# A minibinder against a Strongyloidea glutaredoxin domain-containing protein

The starting binder covered a largely nonpolar helical face of the target, a glutaredoxin domain-containing protein from Strongyloidea, along with a neighboring loop and strand. All structures and binding outcomes here were computed, and none was measured.

Target: MEHERVAEEAKRLAEEAAKQRLKELEERERKKNVLEATLLTYDVNMHKKKASENRSPAEIIDEYIASKPIVVFSKTWCPFCKKAKAALATFRLNQRHFEYVELDERTDLPGDKIQDEFEKRYGSRSVPKVIFAFSFYEKKVA

Starting binder, 79 residues in three helices: QRSAKEMYEEFKEAMRYMRSGPWIEPENDKEEAREIAKEYLKEAEEELRKAEESGDEEETDMAENFLAVVIEILLLLAQ

Backbone model:
């Protein structure tokens, strides 16, 4: 009884979380057509912006999200980030699909401002953040 | 209309098309990996309950993020 109820509850939690995650991906998928339709013009404009000015925290996040299917923002000292990285390492996931960004080590990135952007986008500034790479064009096409 | 599982499968196919290669390396034993991921789920649930009992909101947020990572792994392995 105890094991069966725990297993059922874990399955329900996983399905509920999957539904919420897929809802987010569905929203991003609807914007995929806009992303692909303006990809050439956005790439040209982004190229010009990179050559002439510093990028905003939002643009930095979007570049990472566009670079890999899964991006993990982390801090090396964070206990739960260590747990998340250990979990990911256990499963030997294809590393070409993952990008890890250690905000506490990247002195070239505005880590605090990036976390402020997480709060705006995701409701929490905390790490770890696991982000799927489909929302690159949201700000530009609005 | 479409179930969450169907939408997730479409997402995985789109990711495979946009990136060469599989999400999970072919030599992985998926059944063993699923069992290990369930153990991580139990750990994540325990850590969240501990954080909630402590009343530390920052620790609770971080524990929720860890749980989300484990759930993503389970979804990838549910294939």
């Amino acid at each position: 009884m105890e094991h069966e109820r725990v297993a059922e509850e874990a399955k329900r939690l996983a399905e509920e979380a999957a539904k919420q995650r897929l809802k987010e991906l569905e929203e991003r998928e609807r914007k995929k057509n806009v992303l692909e339709a303006t990809l050439l013009t956005y790439d040209v404009n982004m190229h010009k912006k990179k050559a002439s000015e510093n990028r905003s925290p939002a643009e930095i996040i979007d570049e990472y999200i566009a670079s890999k299917p899964i991006v993990v923002f982390s801090k090396t000292w964070c206990p739960f980030c260590k747990k998340a990285k250990a979990a990911l390492a256990t499963f030997r996931l294809n590393q070409r699909h993952f990008e890890y960004v250690e905000l506490d080590e990247r002195t070239d990135l505005p880590g605090d401002k990036i976390q402020d952007e997480f709060e705006k986008r995701y409701g929490s500034r905390s790490v770890p953040k696991v982000i799927f790479a489909f929302s690159f064009y949201e700000k530009k096409v609005a | 209309q479409r179930s969450a599982k169907e939408m997730y499968e479409e997402f995985k196919e789109a990711m495979r098309y946009m990136r060469s290669g599989p999400w999970i390396e072919p030599e992985n034993d998926k059944e063993e990996a699923r069992e290990i991921a369930k153990e991580y789920l139990k750990e994540a649930e325990e850590e969240l309950r501990k954080a909630e009992e402590s009343g530390d909101e920052e620790e609770t947020d971080m524990a929720e993020n860890f749980l989300a990572v484990v759930i993503e792994i389970l979804l990838l392995l549910a294939q």

Binder helices 2 and 3 lay across target F80, K83, A84, A87 and F91, while helix 1 reached target F134. Each step was compared with the working design, the best so far.

## The binder's first loop and the helical face

The first step, I24Y, changed a loop residue that only grazed target L93. When it was introduced, predicted binding held steady. The tyrosine found no lasting contact, suggesting that this position contributed little, and the edit was not kept.

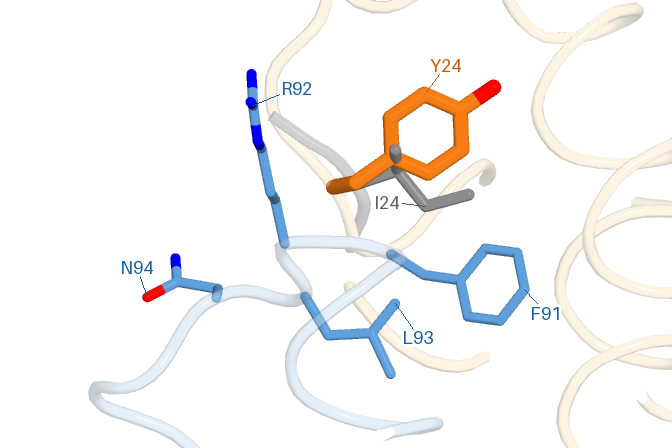
I24Y near target F91, R92, L93 and N94, with the old side chain gray, the new one orange and target residues blue. Only one of the repeated predictions is pictured each time, with dashes for its possible hydrogen bonds; the discussion ignores those that don't recur across predictions.

F66E+I73S changed two helix 3 residues: F66 lay against target F80, K83 and A84, and I73 against A87, L88 and F91. The pair yielded a far looser predicted binder and was dropped. No reliable pose emerged, probably because polar side chains had replaced nonpolar packing.

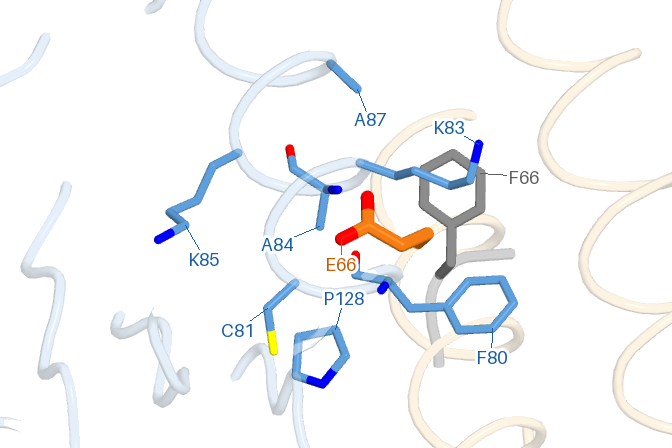
F66E amid target F80, K83, A84 and A87.

S20P changed a loop serine with no stable target contact. Against the working design, the variant was predicted to bind tighter, and it was carried forward. The P20 backbone hydrogen-bonded to target R92, and the pose shifted, bringing binder Y8 onto target F134 and binder F11 onto P69. Proline may have stiffened the loop in a useful shape.

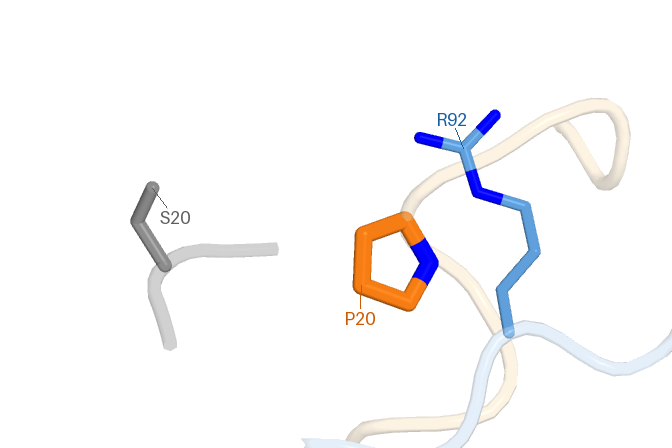
S20P beside target R92.

A63E+F66Y altered two helix 3 residues that both touched target F80. The binder bearing them was predicted to stick far worse and was discarded. E63 still met F80, but Y66 left it for K83, A84 and A87, and binder contacts from F11 to target F134 and A33 to F91 disappeared. A carboxylate against the F80 ring may have been costly, though neither edit was tested alone.

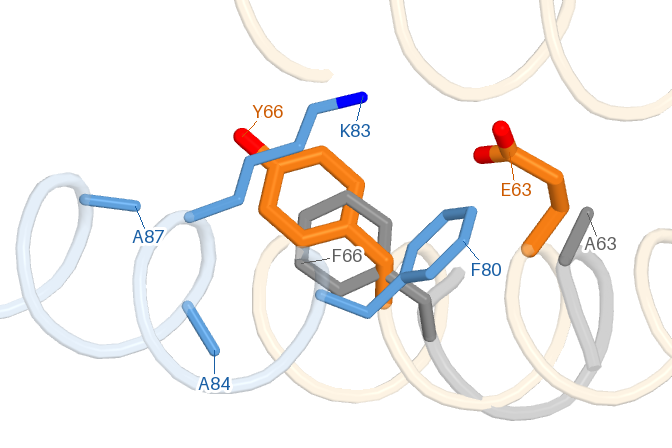
A63E+F66Y with target F80, K83, A84 and A87.

## Helix 2 and target K83

Y40W+E47R came next. Binder Y40 rested on target A87, T90 and F91 and hydrogen-bonded to T90; E47 touched F80 and formed a salt bridge with K83. The resulting binder gripped far less firmly in prediction and was dropped. It had no dependable pose; tryptophan's bulk, arginine's repulsion of K83, or both could have been responsible.

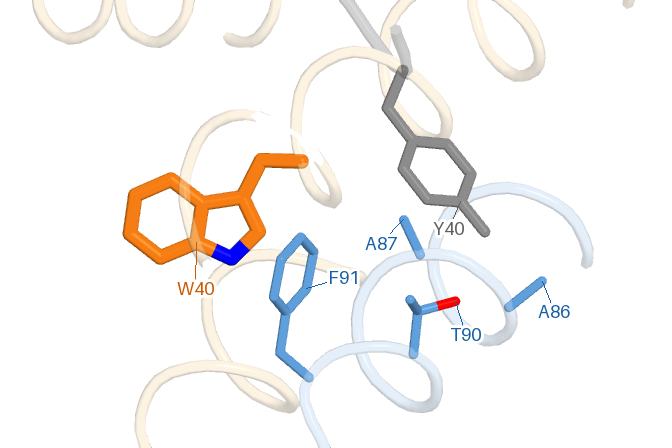
Y40W beside target A86, A87, T90 and F91.

E43A replaced the other helix 2 glutamate paired with target K83. In this variant the predicted interaction was weakened, so E43 stayed. Alanine made no lasting contact, and the lost charge pair was the likely cost.

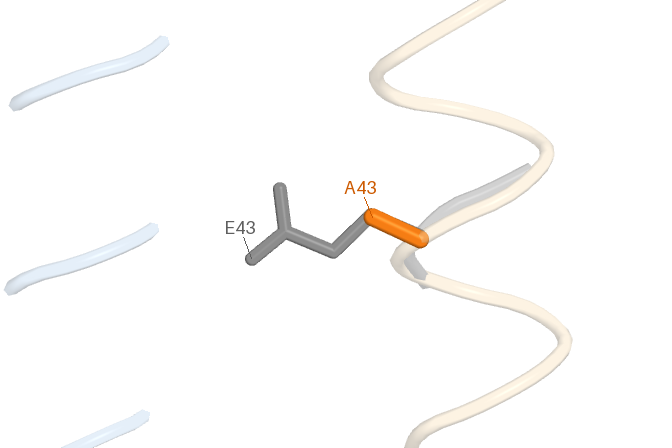
E43A, with no target residue close enough to be drawn.

## Helix 3 and its surroundings

M62S+E72Q changed helix 3 residues lying on target F80 and F132, respectively. When the pair was introduced, predicted binding improved, and both edits were kept. Both contacts survived, while S62 added a hydrogen bond to the target V127 backbone and binder D61 one to S124. These may have outweighed losses that included the salt bridge from binder E47 to K83, but the credit could not be divided.

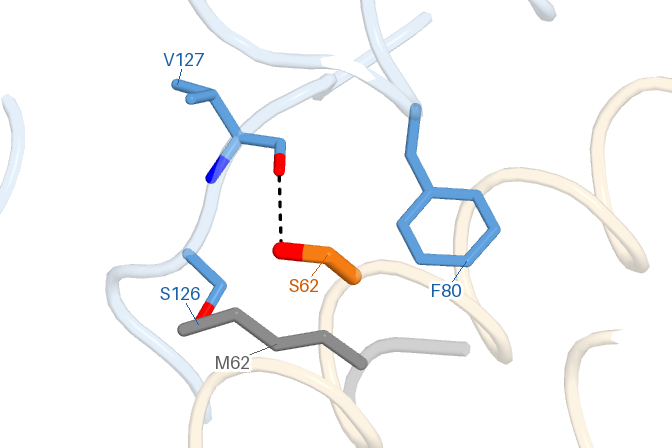
M62S among target F80, S126 and V127.

M18Q+A63L changed a loop methionine then touching target I70, and the alanine against target F80. It yielded a much looser predicted binder and was not kept. No credible pose was found. Both enlargements of position 63 had now fared badly, hinting at limited room, although each came with a second edit.

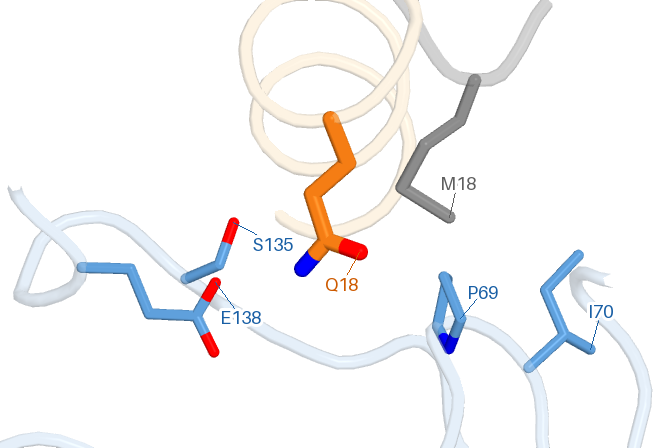
M18Q near target P69, I70, S135 and E138.

A78L enlarged a helix 3 residue with no regular target contact. Variant and working design were predicted to bind about the same, so A78 stayed. Leucine also missed the target, and new loop contacts, including binder W23 with target I70 and N94, brought no evident gain.

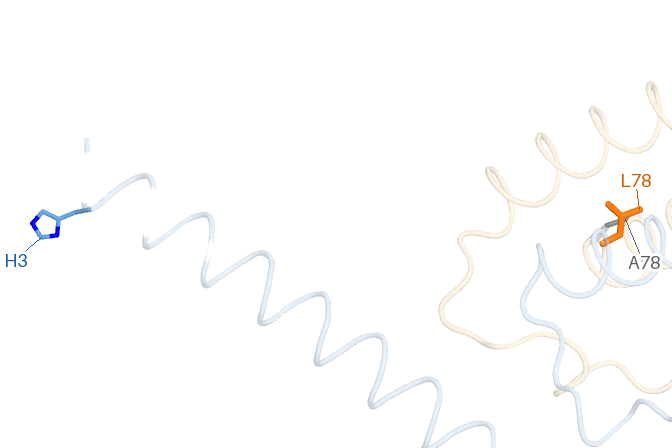
A78L near target H3.

Y40K+I73K changed two residues that shared target A87 and F91. The binder bearing them was expected to stick far worse and was discarded. It lacked a reliable pose, plausibly because this nonpolar patch offered buried lysines no counter-charge.

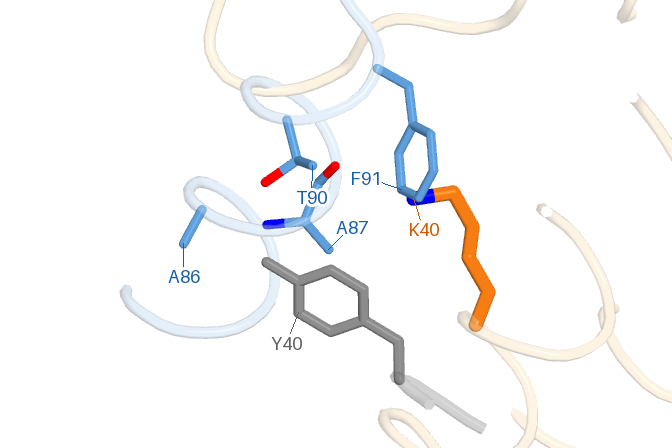
Y40K beside target A86, A87, T90 and F91.

## The target's S124–K129 stretch and the F91 patch

N65D+F66Y edited neighbors on helix 3. N65 touched target P128 and hydrogen-bonded to the S126 and P128 backbone; F66 sat on F80, K83 and A84. The pair yielded a binder predicted to grip more firmly, which became the working design. D65 lay along S126 to K129, hydrogen-bonding to S126 and the V127 backbone and forming a salt bridge with K129, a plausible source of the gain. Y66 kept the phenylalanine's contacts, so tyrosine was evidently tolerable here, pointing toward A63E in the earlier decline.

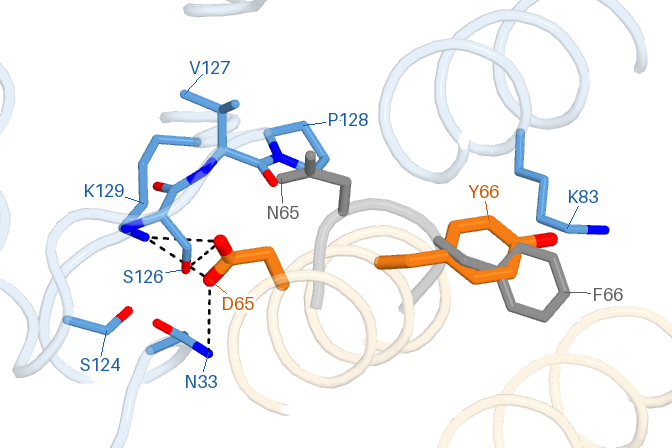
N65D+F66Y with target K83, S126, V127, P128 and K129.

Y40F removed the hydroxyl that hydrogen-bonded to target T90. The predicted interaction was preserved, and Y40 was retained. Phenylalanine still covered A87, T90 and F91, suggesting that the ring mattered more than the hydrogen bond.

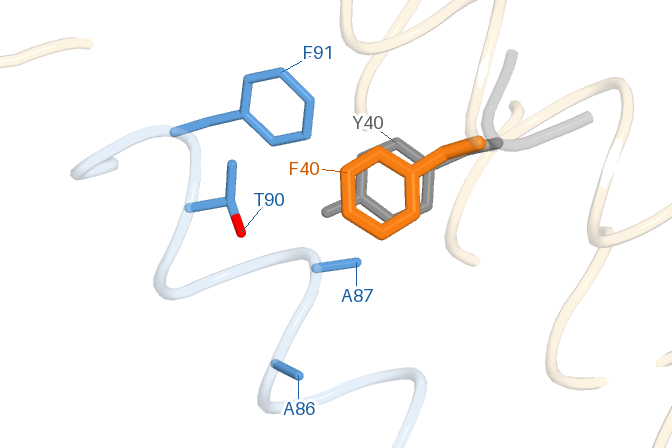
Y40F against target A86, A87, T90 and F91.

M18F+I73V changed the loop methionine, now on target L93, and the isoleucine on target A87, L88 and F91. When they were introduced, predicted binding declined, and neither was kept. F18 had no stable contact and the shorter V73 reached only F91, so either loss of packing could have mattered.

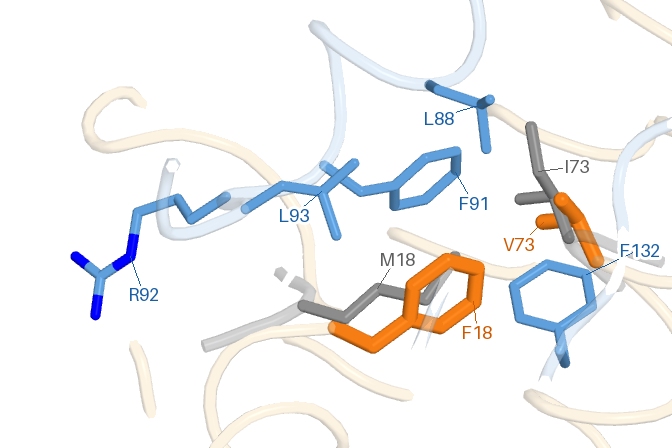
M18F+I73V with target L88, F91, R92, L93 and F132.

D65S replaced the aspartate bonded to target S126, V127 and K129. It yielded a looser predicted binder, so D65 stayed. Serine touched P128 and hydrogen-bonded to K129, but lost the salt bridge and the bonds to S126 and V127. This single edit supported a role for the carboxylate itself.

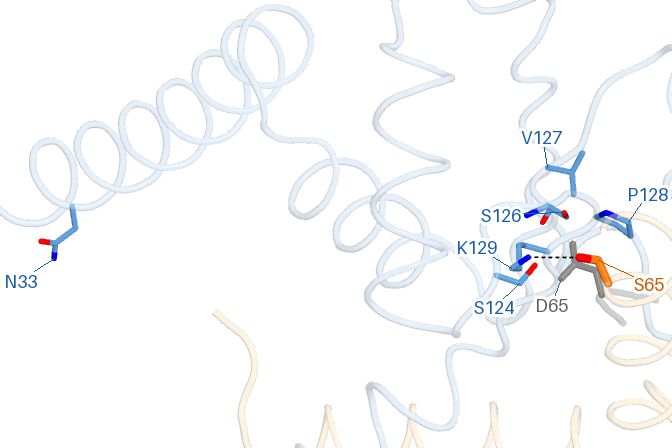
D65S beside target S124, S126, V127, P128 and K129.

E47T+V69P changed the helix 2 glutamate on target F80 and K83, and the helix 3 valine on target A84 and V130. The variant was predicted to bind far more weakly than the working design and was dropped. T47 kept only F80, P69 only V130, and binder D61 and D65 lost hydrogen bonds to the target loop. Proline may have distorted helix 3, though its effect was not isolated.

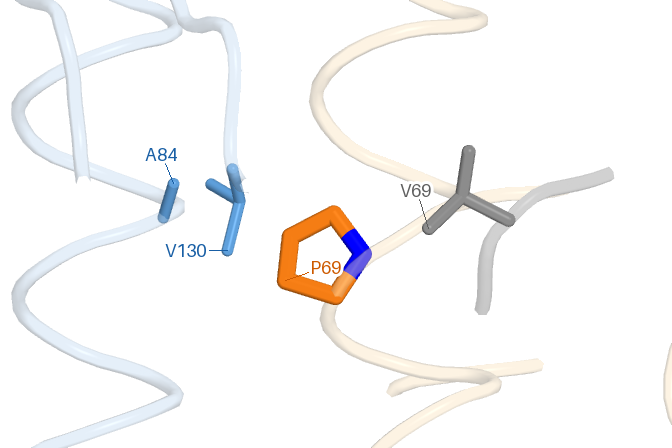
V69P near target A84 and V130.

## The edges of the interface

A4G changed a helix 1 residue with no persistent target contact. The binder bearing it was predicted to stick about as well as the working design, and A4 stayed. Glycine merely brushed target Y137, consistent with a peripheral position.

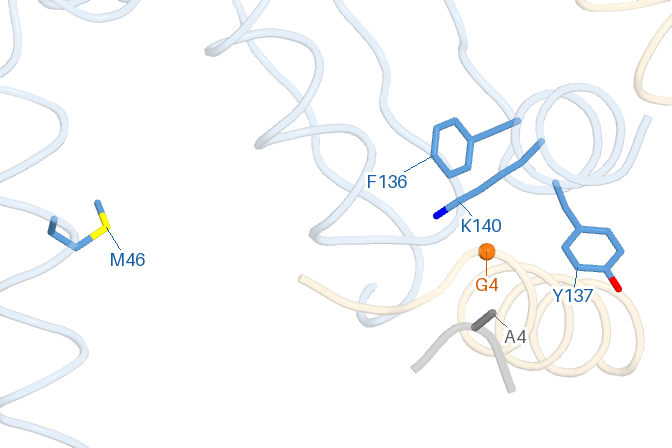
A4G near target M46, F136, Y137 and K140.

L48K+D61E changed a helix 2 leucine with no stable target contact, and the helix 3 aspartate that touched target S124 and made a backbone hydrogen bond to S126. The resulting binder gripped about as firmly in prediction and was not adopted. K48 stayed off the target and E61 kept both interactions, suggesting that side-chain length mattered little there.

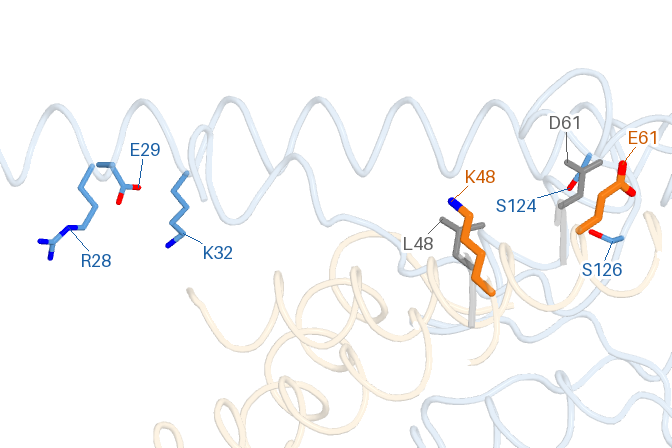
L48K+D61E with target R28, E29, K32, S124 and S126.

## What the target wants from a binder

The best design carried S20P+M62S+N65D+F66Y+E72Q. It was predicted to bind far better than the start, with a confidently modelled interface.

Final binder: QRSAKEMYEEFKEAMRYMRPGPWIEPENDKEEAREIAKEYLKEAEEELRKAEESGDEEETDSAEDYLAVVIQILLLLAQ

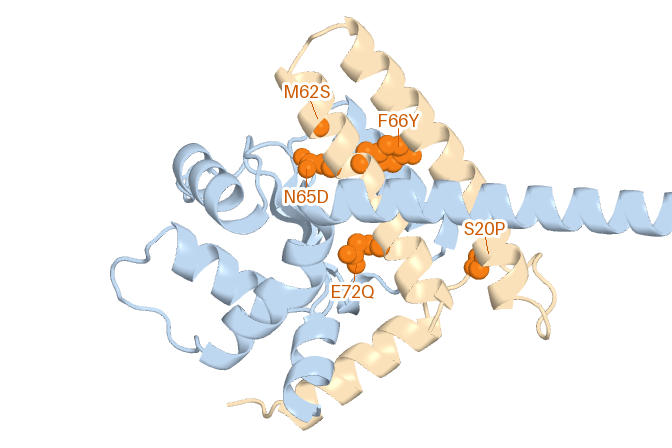
The final complex, with the target pale blue, the binder pale orange and side chains that differ from the start as orange spheres.

The predictions favored a nonpolar center. Target A87, L88 and F91 were best covered by tyrosine or phenylalanine at binder position 40 and isoleucine at 73. The neighboring surface of F80, A84 and V130 suited alanine at binder position 63, an aromatic ring at 66 and valine at 69, although that evidence came from paired edits.

Around this center they favored acids facing the target's lysines, binder E43 for K83 and D65 for K129, and proline at binder position 20 near target R92. Binder S62, bonded to the V127 backbone, and Q72, on F132, were favored as a pair.

The predictions argued against removing either acid. Less directly, they argued against charged or shortened side chains in the nonpolar center, bulk at position 63, and proline within helix 3. The edits tried at binder positions 4, 24, 48, 61 and 78 made little predicted difference.